# Designing a minibinder against a DUF3284 protein

The target is a DUF3284 domain-containing protein from Ligilactobacillus.

Target sequence: MMMKVKTKLNVSAEFLYQRLIQTALDDLSQELGYQAAASELAGAKYQAGNEEYKAAVTVLAVEQNQSYHYMVELAQGQLMRSYDLKKLGANQVELVYQSQLVAKNWLAKFELAISDFFLGWLKSYNYKKLLKQLELSYSL

Starting binder: MDIIKFLKKISGYNLKELIEAKKELDKQEAEFKSKSNGKSEEDIKILILYKGLRIALKIYIVEKQYQPI

Computed backbone of the complex, before any changes:
């Protein structure tokens, strides 16, 4: 199952990029015991999530204001995520978001199919709405 | 239960709201199971629907857990 959203947002690439990596920086900093720099994210592996949903995250690629790719090791399989940003202007960016949970086994594959049947298109639609709400929080 | 309206609503939920919605769904499923003997065609369809929704919410919660935006 793969979710892909491509949309234009009236925010700077810098604003969106910083929001994307901030959670990873906070989580990595907590793991290390000091404030991590963005340069330390590439290839980093750390624990993320709340107490019930702790999982190992591996940062696959980080390119300033352009990309943020990571993987999460889950009981169901590997959650692969990518955010790719194309600067369109000082206050406009194109986001390409991709999310895929690669099932580890047959039961997980079946559960993902059921989830896609009930929620597939609706998840993409509502994610676009969420991104537009983020746009509203942007302050020049 | 209006399934389409429910799905539209929860698809826009944040993580906390999804977890709460799953807890409520689990409660409703348990209540239905306690009242149903599971033999009628209508009851069987409803039980299958609850199971499908429970699985869908489980996966969606997992997907939301690690999303920075």
């Amino acid at each position: 199952m793969m979710m892909k959203v491509k949309t234009k947002l009236n925010v700077s690439a810098e604003f969106l990029y910083q929001r994307l990596i901030q959670t990873a920086l906070d989580d990595l900093s907590q793991e290390l015991g000091y404030q991590a720099a963005a340069s330390e994210l590439a290839g980093a592996k750390y624990q993320a999530g709340n107490e019930e949903y702790k999982a190992a995250v591996t940062v696959l690629a980080v390119e300033q204001n352009q990309s943020y790719h990571y993987m999460v090791e889950l009981a169901q399989g590997q959650l692969m995520r990518s955010y790719d940003l194309k600067k369109l202007g000082a206050n406009q960016v194109e986001l390409v978001y991709q999310s895929q949970l690669v099932a580890k086994n047959w039961l997980a594959k079946f559960e993902l199919a059921i989830s896609d049947f009930f929620l597939g298109w609706l998840k993409s639609y509502n994610y676009k709405k969420l991104l537009k709400q983020l746009e509203l929080s942007y302050s020049l | 239960m209006d399934i389409i309206k429910f799905l539209k609503k929860i698809s826009g939920y944040n993580l906390k709201e999804l977890i709460e919605a799953k807890k409520e769904l689990d409660k409703q499923e348990a209540e239905f199971k306690s009242k149903s003997n599971g033999k009628s065609e209508e009851d069987i369809k409803i039980l299958i629907l609850y199971k499908g929704l429970r699985i869908a919410l489980k996966i969606y919660i997992v997907e939301k857990q690690y999303q920075p935006i």

Every structure and every effect on binding described here comes from computation, not from experiment.

## 1. What does Ile55His/Ala56Glu do to the binder?

It is predicted to impair binding, so the starting design remains the baseline, the best design so far. In the binder's third helix, Ile55 rests against target Glu111 and Ile114, whereas histidine finds no lasting partner. Glu56 gives up alanine's contact with target Phe118 and lies by target Leu119 and Asp116, where the two negative charges probably repel.

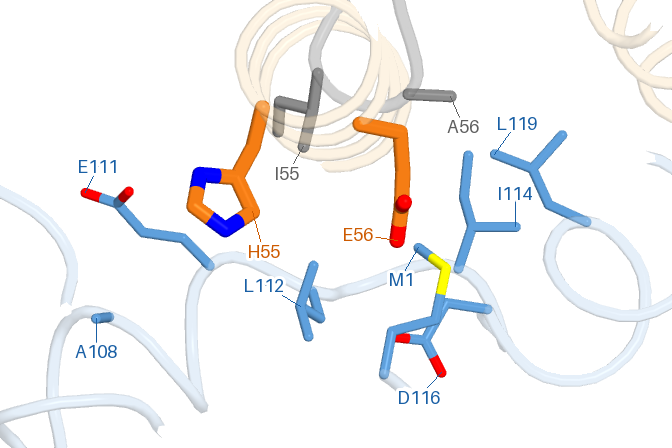
Ile55His/Ala56Glu near target Glu111, Ile114, Asp116 and Leu119, with old side chains gray, new ones orange and target residues blue. Only one of the repeated predictions is pictured each time, with dashes for its possible hydrogen bonds; the discussion ignores those that don't recur across predictions.

## 2. How does Lys58Gly/Tyr60Phe fare?

It scores below the baseline. Glycine removes the salt bridge from binder Lys58 to target Glu111 and may also loosen the third helix. Phe60 keeps tyrosine's contacts with target Leu119 and Lys123. The lost charge pair is the more visible cause, but this step cannot separate the swaps.

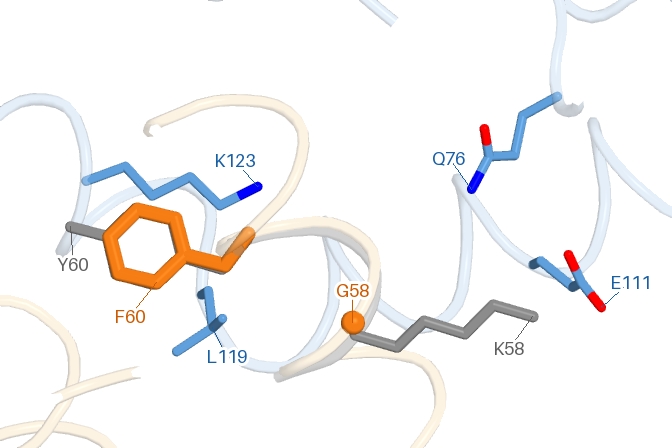
Lys58Gly/Tyr60Phe beside target Glu111, Leu119 and Lys123.

## 3. What follows from Lys64Met/Ile69Thr?

The variant is expected to be a weaker binder. The binder's last residue, Ile69, nestles against target Arg19, Leu20 and Leu134, and its backbone hydrogen-bonds to target Tyr127. The smaller, more polar threonine makes only a backbone bond to Arg19, and the binder shifts. Position 64 merely grazes the target either way, so lost terminal packing seems the likelier cause.

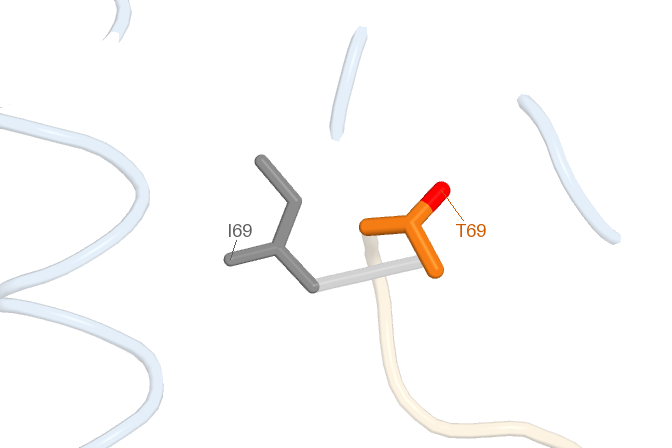
Ile69Thr, with the old binder laid onto the new pose and no target residue near enough to draw.

## 4. What is the effect of Lys58Glu/Gln67Trp?

It scores far below the baseline. The binder cannot be placed reliably, so only the old contacts offer clues. Glu58 would face target Glu111 with a like charge in place of a salt bridge. In the binder's tail, tryptophan may be too bulky for the site where Gln67 meets target Arg81 and Tyr127 and hydrogen-bonds to Tyr97.

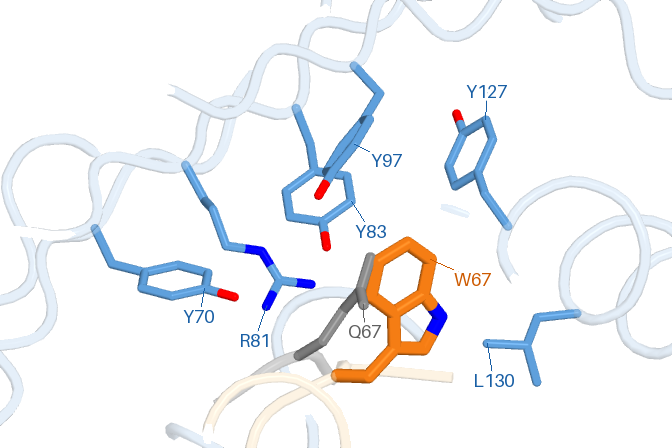
Gln67Trp among target Arg81, Tyr83, Tyr97 and Tyr127.

## 5. How does Leu7Lys/Ile55Met compare?

It scores about level with the baseline and is not kept. In the binder's first helix, Lys7 retains leucine's contacts with target Phe118 and Leu119 and adds a hydrogen bond to the Phe118 backbone. Met55, like isoleucine, lies against target Glu111 and Ile114. Both new side chains plausibly offer enough nonpolar surface to stand in for the old.

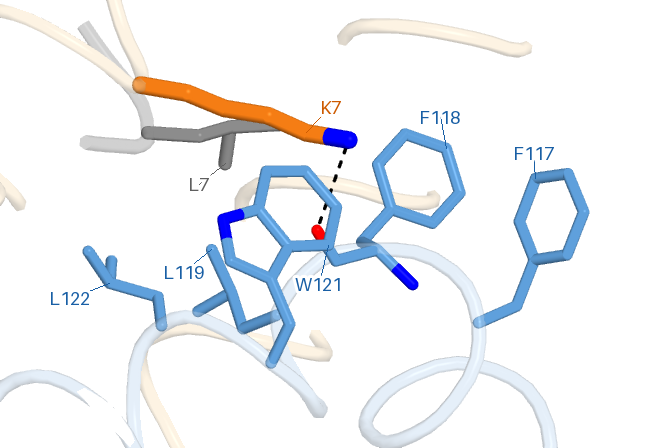
Leu7Lys near target Phe118, Leu119 and Leu122.

## 6. What happens with Gly12Tyr/Ile59Val?

The pair is predicted to impair binding. Tyr12, in the loop after the binder's first helix, gains hydrogen bonds to target Asn126 and Lys129, while Val59 keeps isoleucine's target partners Glu111, Leu112 and Ser115. These local contacts do not explain the decline, although the binder's tail also loses its links to target Tyr70 and the Tyr127 hydrogen bond.

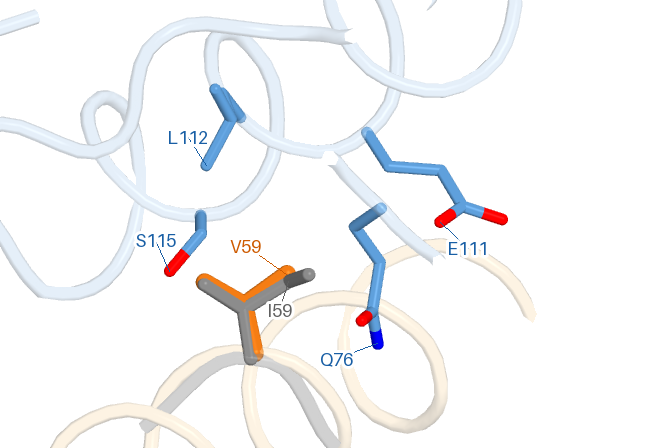
Ile59Val with target Gln76, Glu111, Leu112 and Ser115.

## 7. Where does Leu49Trp/Glu63Asp leave the design?

It is expected to be a much weaker binder, and no dependable placement emerges. In the baseline's third helix, Leu49 touches target Phe118, while Glu63 forms a salt bridge with target Lys123 and a backbone hydrogen bond to target Arg81. Aspartate keeps the charge but may lack the reach, and tryptophan may crowd Phe118. Either could be responsible.

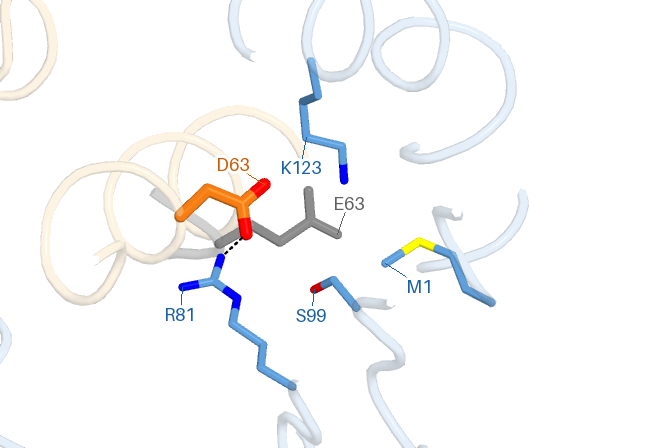
Glu63Asp near target Arg81, Ser99 and Lys123.

## 8. What comes of Lys8Arg/Val62Ala?

Predicted binding is essentially unchanged, and the baseline stays. Arg8 only brushes target Leu122, against which lysine rested, and Ala62 has only a faint version of valine's contact with target Leu74. Neither contact appears decisive. Binder Ile69 also loses its backbone bond to target Tyr127, so that loss need not be costly by itself.

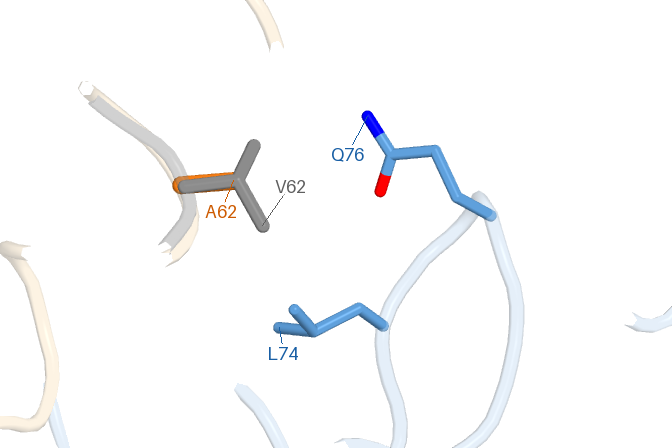
Val62Ala beside target Leu74 and Gln76.

## 9. How does Tyr60Phe/Gln65Asn turn out?

It scores below the baseline. Phe60 again keeps its contacts with target Leu119 and Lys123. Asn65, late in the third helix, trades glutamine's packing against target Tyr53 for a hydrogen bond to that residue's backbone. Both steps containing Tyr60Phe have fallen short, which hints that the hydroxyl matters, though these contacts do not show why.

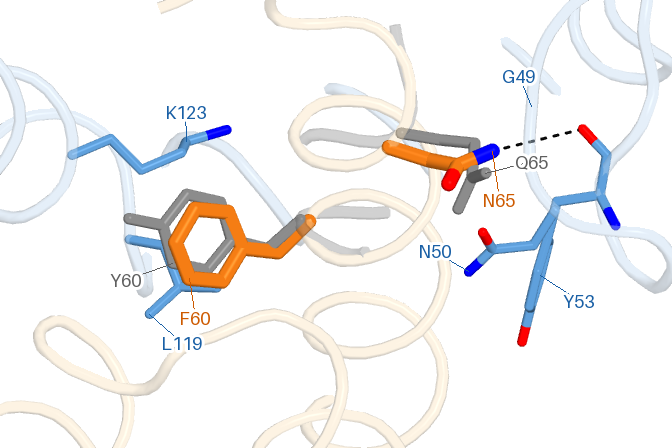
Tyr60Phe/Gln65Asn with target Tyr53, Leu119 and Lys123.

## 10. What does Lys64Arg/Gln67Lys change?

The swaps are predicted to impair binding. Lys67 loses glutamine's hydrogen bond to target Tyr97 and its contact with target Tyr127, and it brings a positive charge close to target Arg81. Arg64 stays at the fringe of the interface, so repulsion at position 67 is the more plausible explanation.

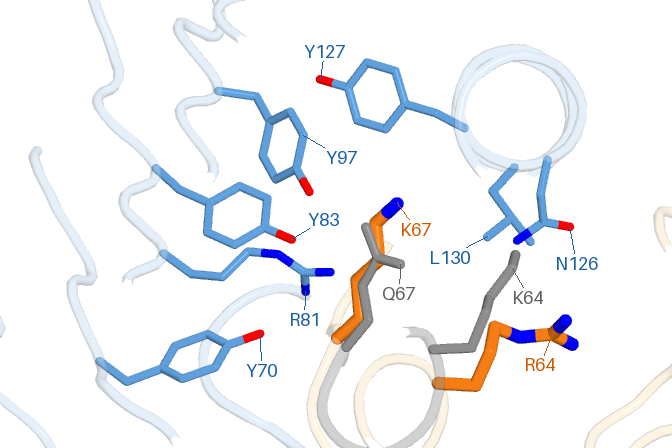
Lys64Arg/Gln67Lys near target Arg81, Tyr97, Asn126 and Tyr127.

## 11. How does Gln65Asn/Tyr66Phe fare?

It is predicted to improve binding and becomes the baseline. At the end of the third helix, Phe66 gives up tyrosine's hydrogen bond to the target Tyr53 backbone, but Asn65 now bonds there. The ring keeps its contacts with target Ala55, Val72 and Leu74 and adds Ala48, Gly49 and Val57.

This largely nonpolar pocket may prefer a ring without a hydroxyl. Gln65Asn also appeared in step 9 without a net gain, which points toward Phe66 or the combination, but neither swap is tested alone.

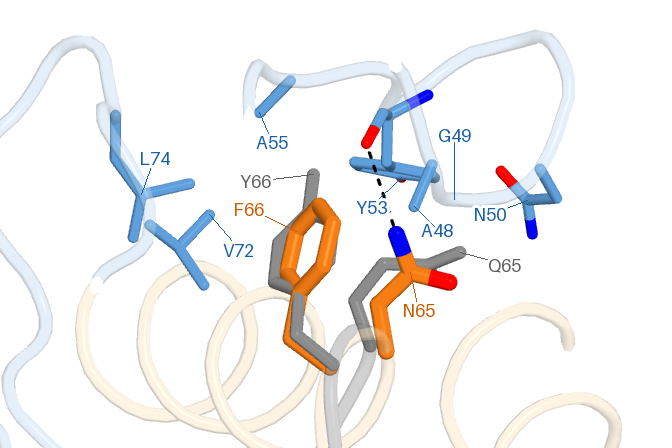
Gln65Asn/Tyr66Phe among target Ala48, Gly49, Tyr53, Ala55, Val72 and Leu74.

## 12. What happens with Lys51Phe/Lys64Leu?

It scores above the baseline, and both swaps carry forward. Binder Lys51 had no persistent target contact, and Phe51 only skims target Phe110 and Ile114. Position 64 exchanges a glancing contact with target Leu130 for one with target Arg81.

Such light contacts explain little. Removing a positive charge near Arg81 may help, as may changes around the binder's first helix: Ile3 reaches target Phe118, Ile10 moves to target Leu122, and the Gly12 backbone bonds to target Asn126, while Leu7 loosens.

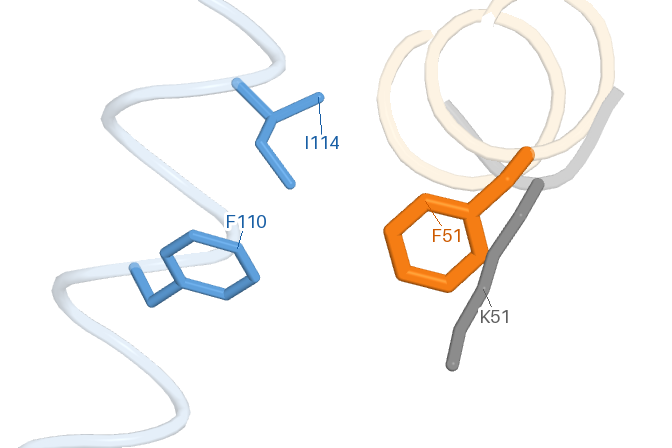
Lys51Phe beside target Phe110 and Ile114.

## 13. What is the effect of Ile3Met/Ile55His?

The result is expected to be a weaker binder. Met3 preserves the contact with target Phe118. His55 hydrogen-bonds to target Glu111 but loses target Ile114. Histidine here has now featured in two setbacks while methionine was tolerated, suggesting that nonpolar contact with Ile114 is worth more than the added bond.

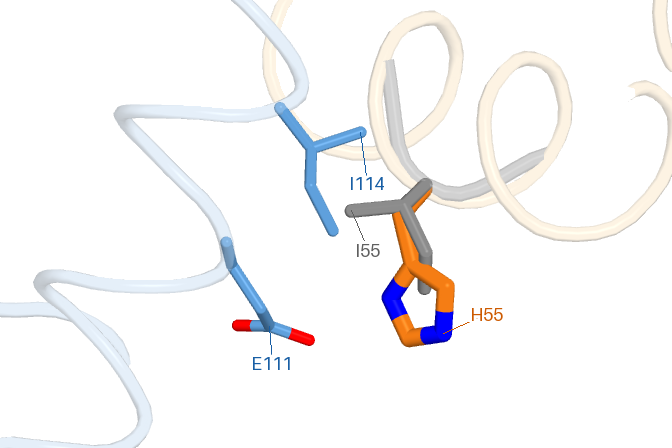
Ile55His next to target Glu111 and Ile114.

## 14. How does Tyr60Lys/Ile61Leu compare?

It scores far below the baseline. By now binder Tyr60 lies against target Leu119, Leu122 and Lys123 and hydrogen-bonds to target Asn126. Lysine retains only Leu119, and its charge may be unwelcome near Lys123. Leu61 also has a looser hold on target Tyr53 than isoleucine. Losing the well-connected ring probably accounts for much of the drop.

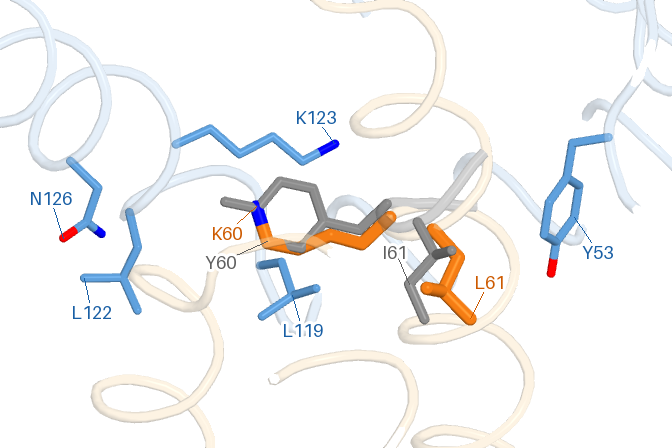
Tyr60Lys/Ile61Leu with target Tyr53, Leu119, Leu122, Lys123 and Asn126.

## 15. What follows from Phe66Lys/Ile69Arg?

The pair is predicted to impair binding severely. Lys66 bonds to the target Ala48 backbone but loses the ring's contacts with target residues including Ala55, Val72 and Leu74. Arg69 makes only a backbone bond to target Arg19, abandoning target Leu20 and Leu134, and the binder shifts. Both swaps put charge where nonpolar side chains sat, which likely undermines both anchors.

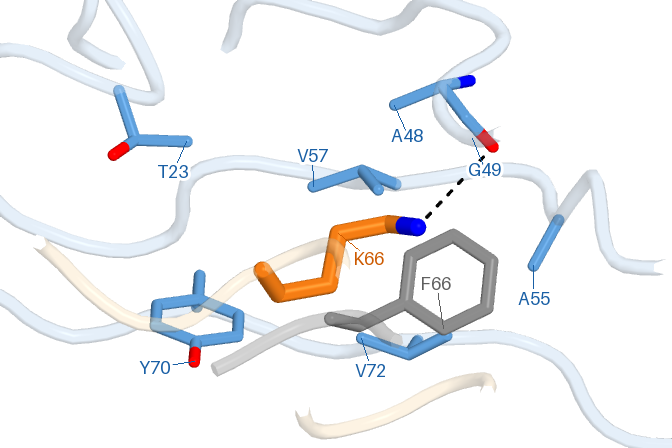
Phe66Lys among target Ala48, Ala55, Val57, Tyr70 and Val72.

## 16. What comes of Leu7Val/Gln67Tyr?

This variant is expected to be a far weaker binder. Val7 meets target Leu119 more closely than leucine did. In the current baseline, Gln67 touches target Arg81 and Tyr127 and bonds to target Tyr97, and tyrosine preserves all of this. However, the binder's Ile69 backbone loses its bonds to target Tyr83 and Tyr127. The larger ring may displace the tail, though the contacts do not fully explain so large a fall.

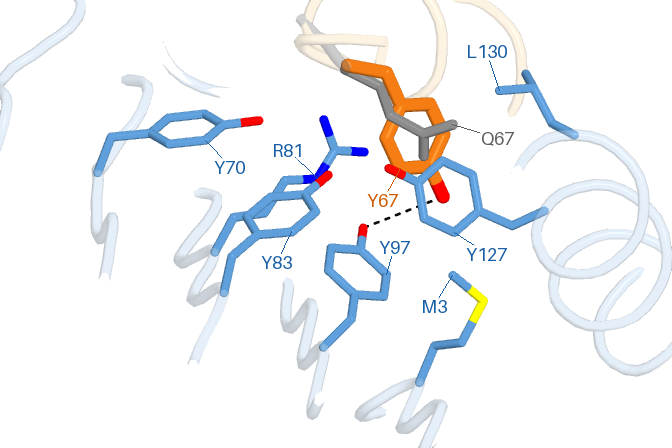
Gln67Tyr near target Arg81, Tyr83, Tyr97 and Tyr127.

## 17. How does Met1Phe/Pro68Thr turn out?

It is predicted to improve binding, and both swaps join the baseline. In the tail, Pro68 rested against target Tyr70 and Tyr83. Threonine keeps Tyr70 and adds a hydrogen bond to the target Leu20 backbone, which proline cannot donate, although binder Gln67 loses its bond to target Tyr97. Position 1 has no stable target contact before or after, so Thr68 is the likelier, though unproven, contributor.

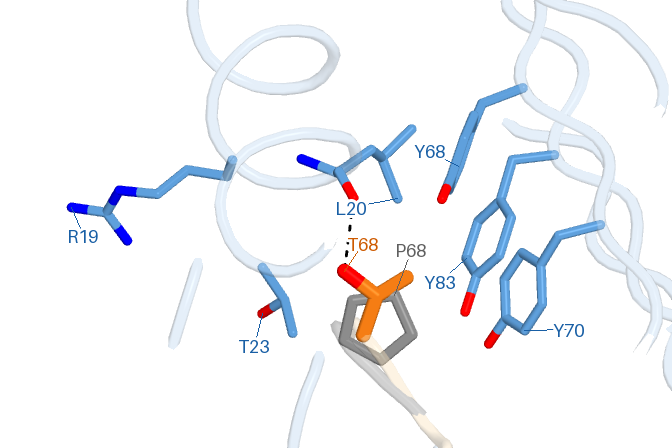
Pro68Thr with target Leu20, Thr23, Tyr70 and Tyr83.

## 18. What does Phe51Tyr/Leu53Asn change?

It scores far below the baseline. Tyr51 makes firmer contact with target Ile114, and Asn53 still touches target Phe118, but a polar amide is probably a poor substitute for leucine against that ring. Elsewhere, binder Ala56 loses its backbone bond to target Ser115, and binder Tyr60 parts from target Leu122. The effects of the swaps cannot be separated.

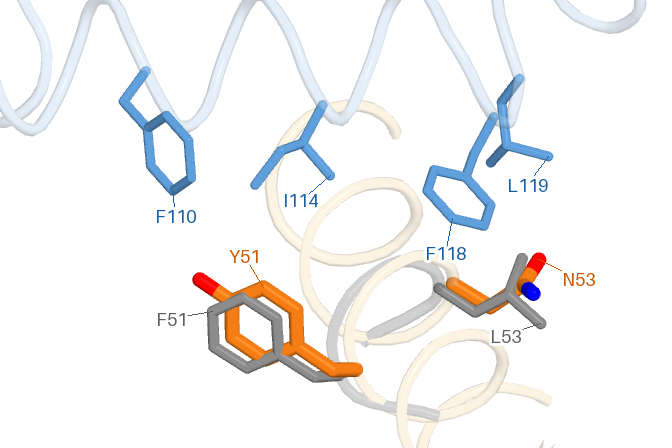
Phe51Tyr/Leu53Asn near target Phe110, Ile114, Phe118 and Leu119.

## What does this target want from a binder?

The best design is the one from step 17, which scores far above the start. It carries Met1Phe/Lys51Phe/Lys64Leu/Gln65Asn/Tyr66Phe/Pro68Thr.

Final binder: FDIIKFLKKISGYNLKELIEAKKELDKQEAEFKSKSNGKSEEDIKILILYFGLRIALKIYIVELNFQTI

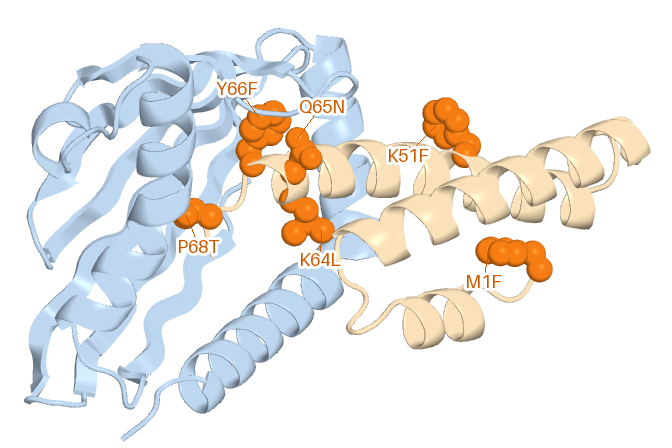
The whole final complex, with the target pale blue, the binder pale orange and side chains that differ from the start as orange spheres.

Because swaps came in pairs, preferences at single positions are inferences. The predictions favor an interface carried by the binder's third helix and tail. Along the helix, they favor nonpolar Leu49 and Leu53 against target Phe118, isoleucine or methionine at 55 against target Ile114, and Ile59 by target Leu112. Binder Tyr60 supplies a ring for target Leu119 and Leu122 and a hydroxyl for target Asn126. Binder Lys58 and Glu63 complement the charges of target Glu111 and Lys123.

Toward the tail, the predictions favor Phe66 in the pocket around target Ala55, Val72 and Leu74, with small polar side chains at 65 and 68 bonding to the target backbone. They also favor a slim, neutral glutamine at 67 and a nonpolar Ile69 against target Leu20 and Leu134. Binder positions 7, 8 and 62 appear more forgiving.

The changes to avoid, by these predictions, are charge at 56, 60, 66 or 69, polar replacements at 53, 55 or 69, a bulky or positive side chain at 67, and disruption of either salt bridge.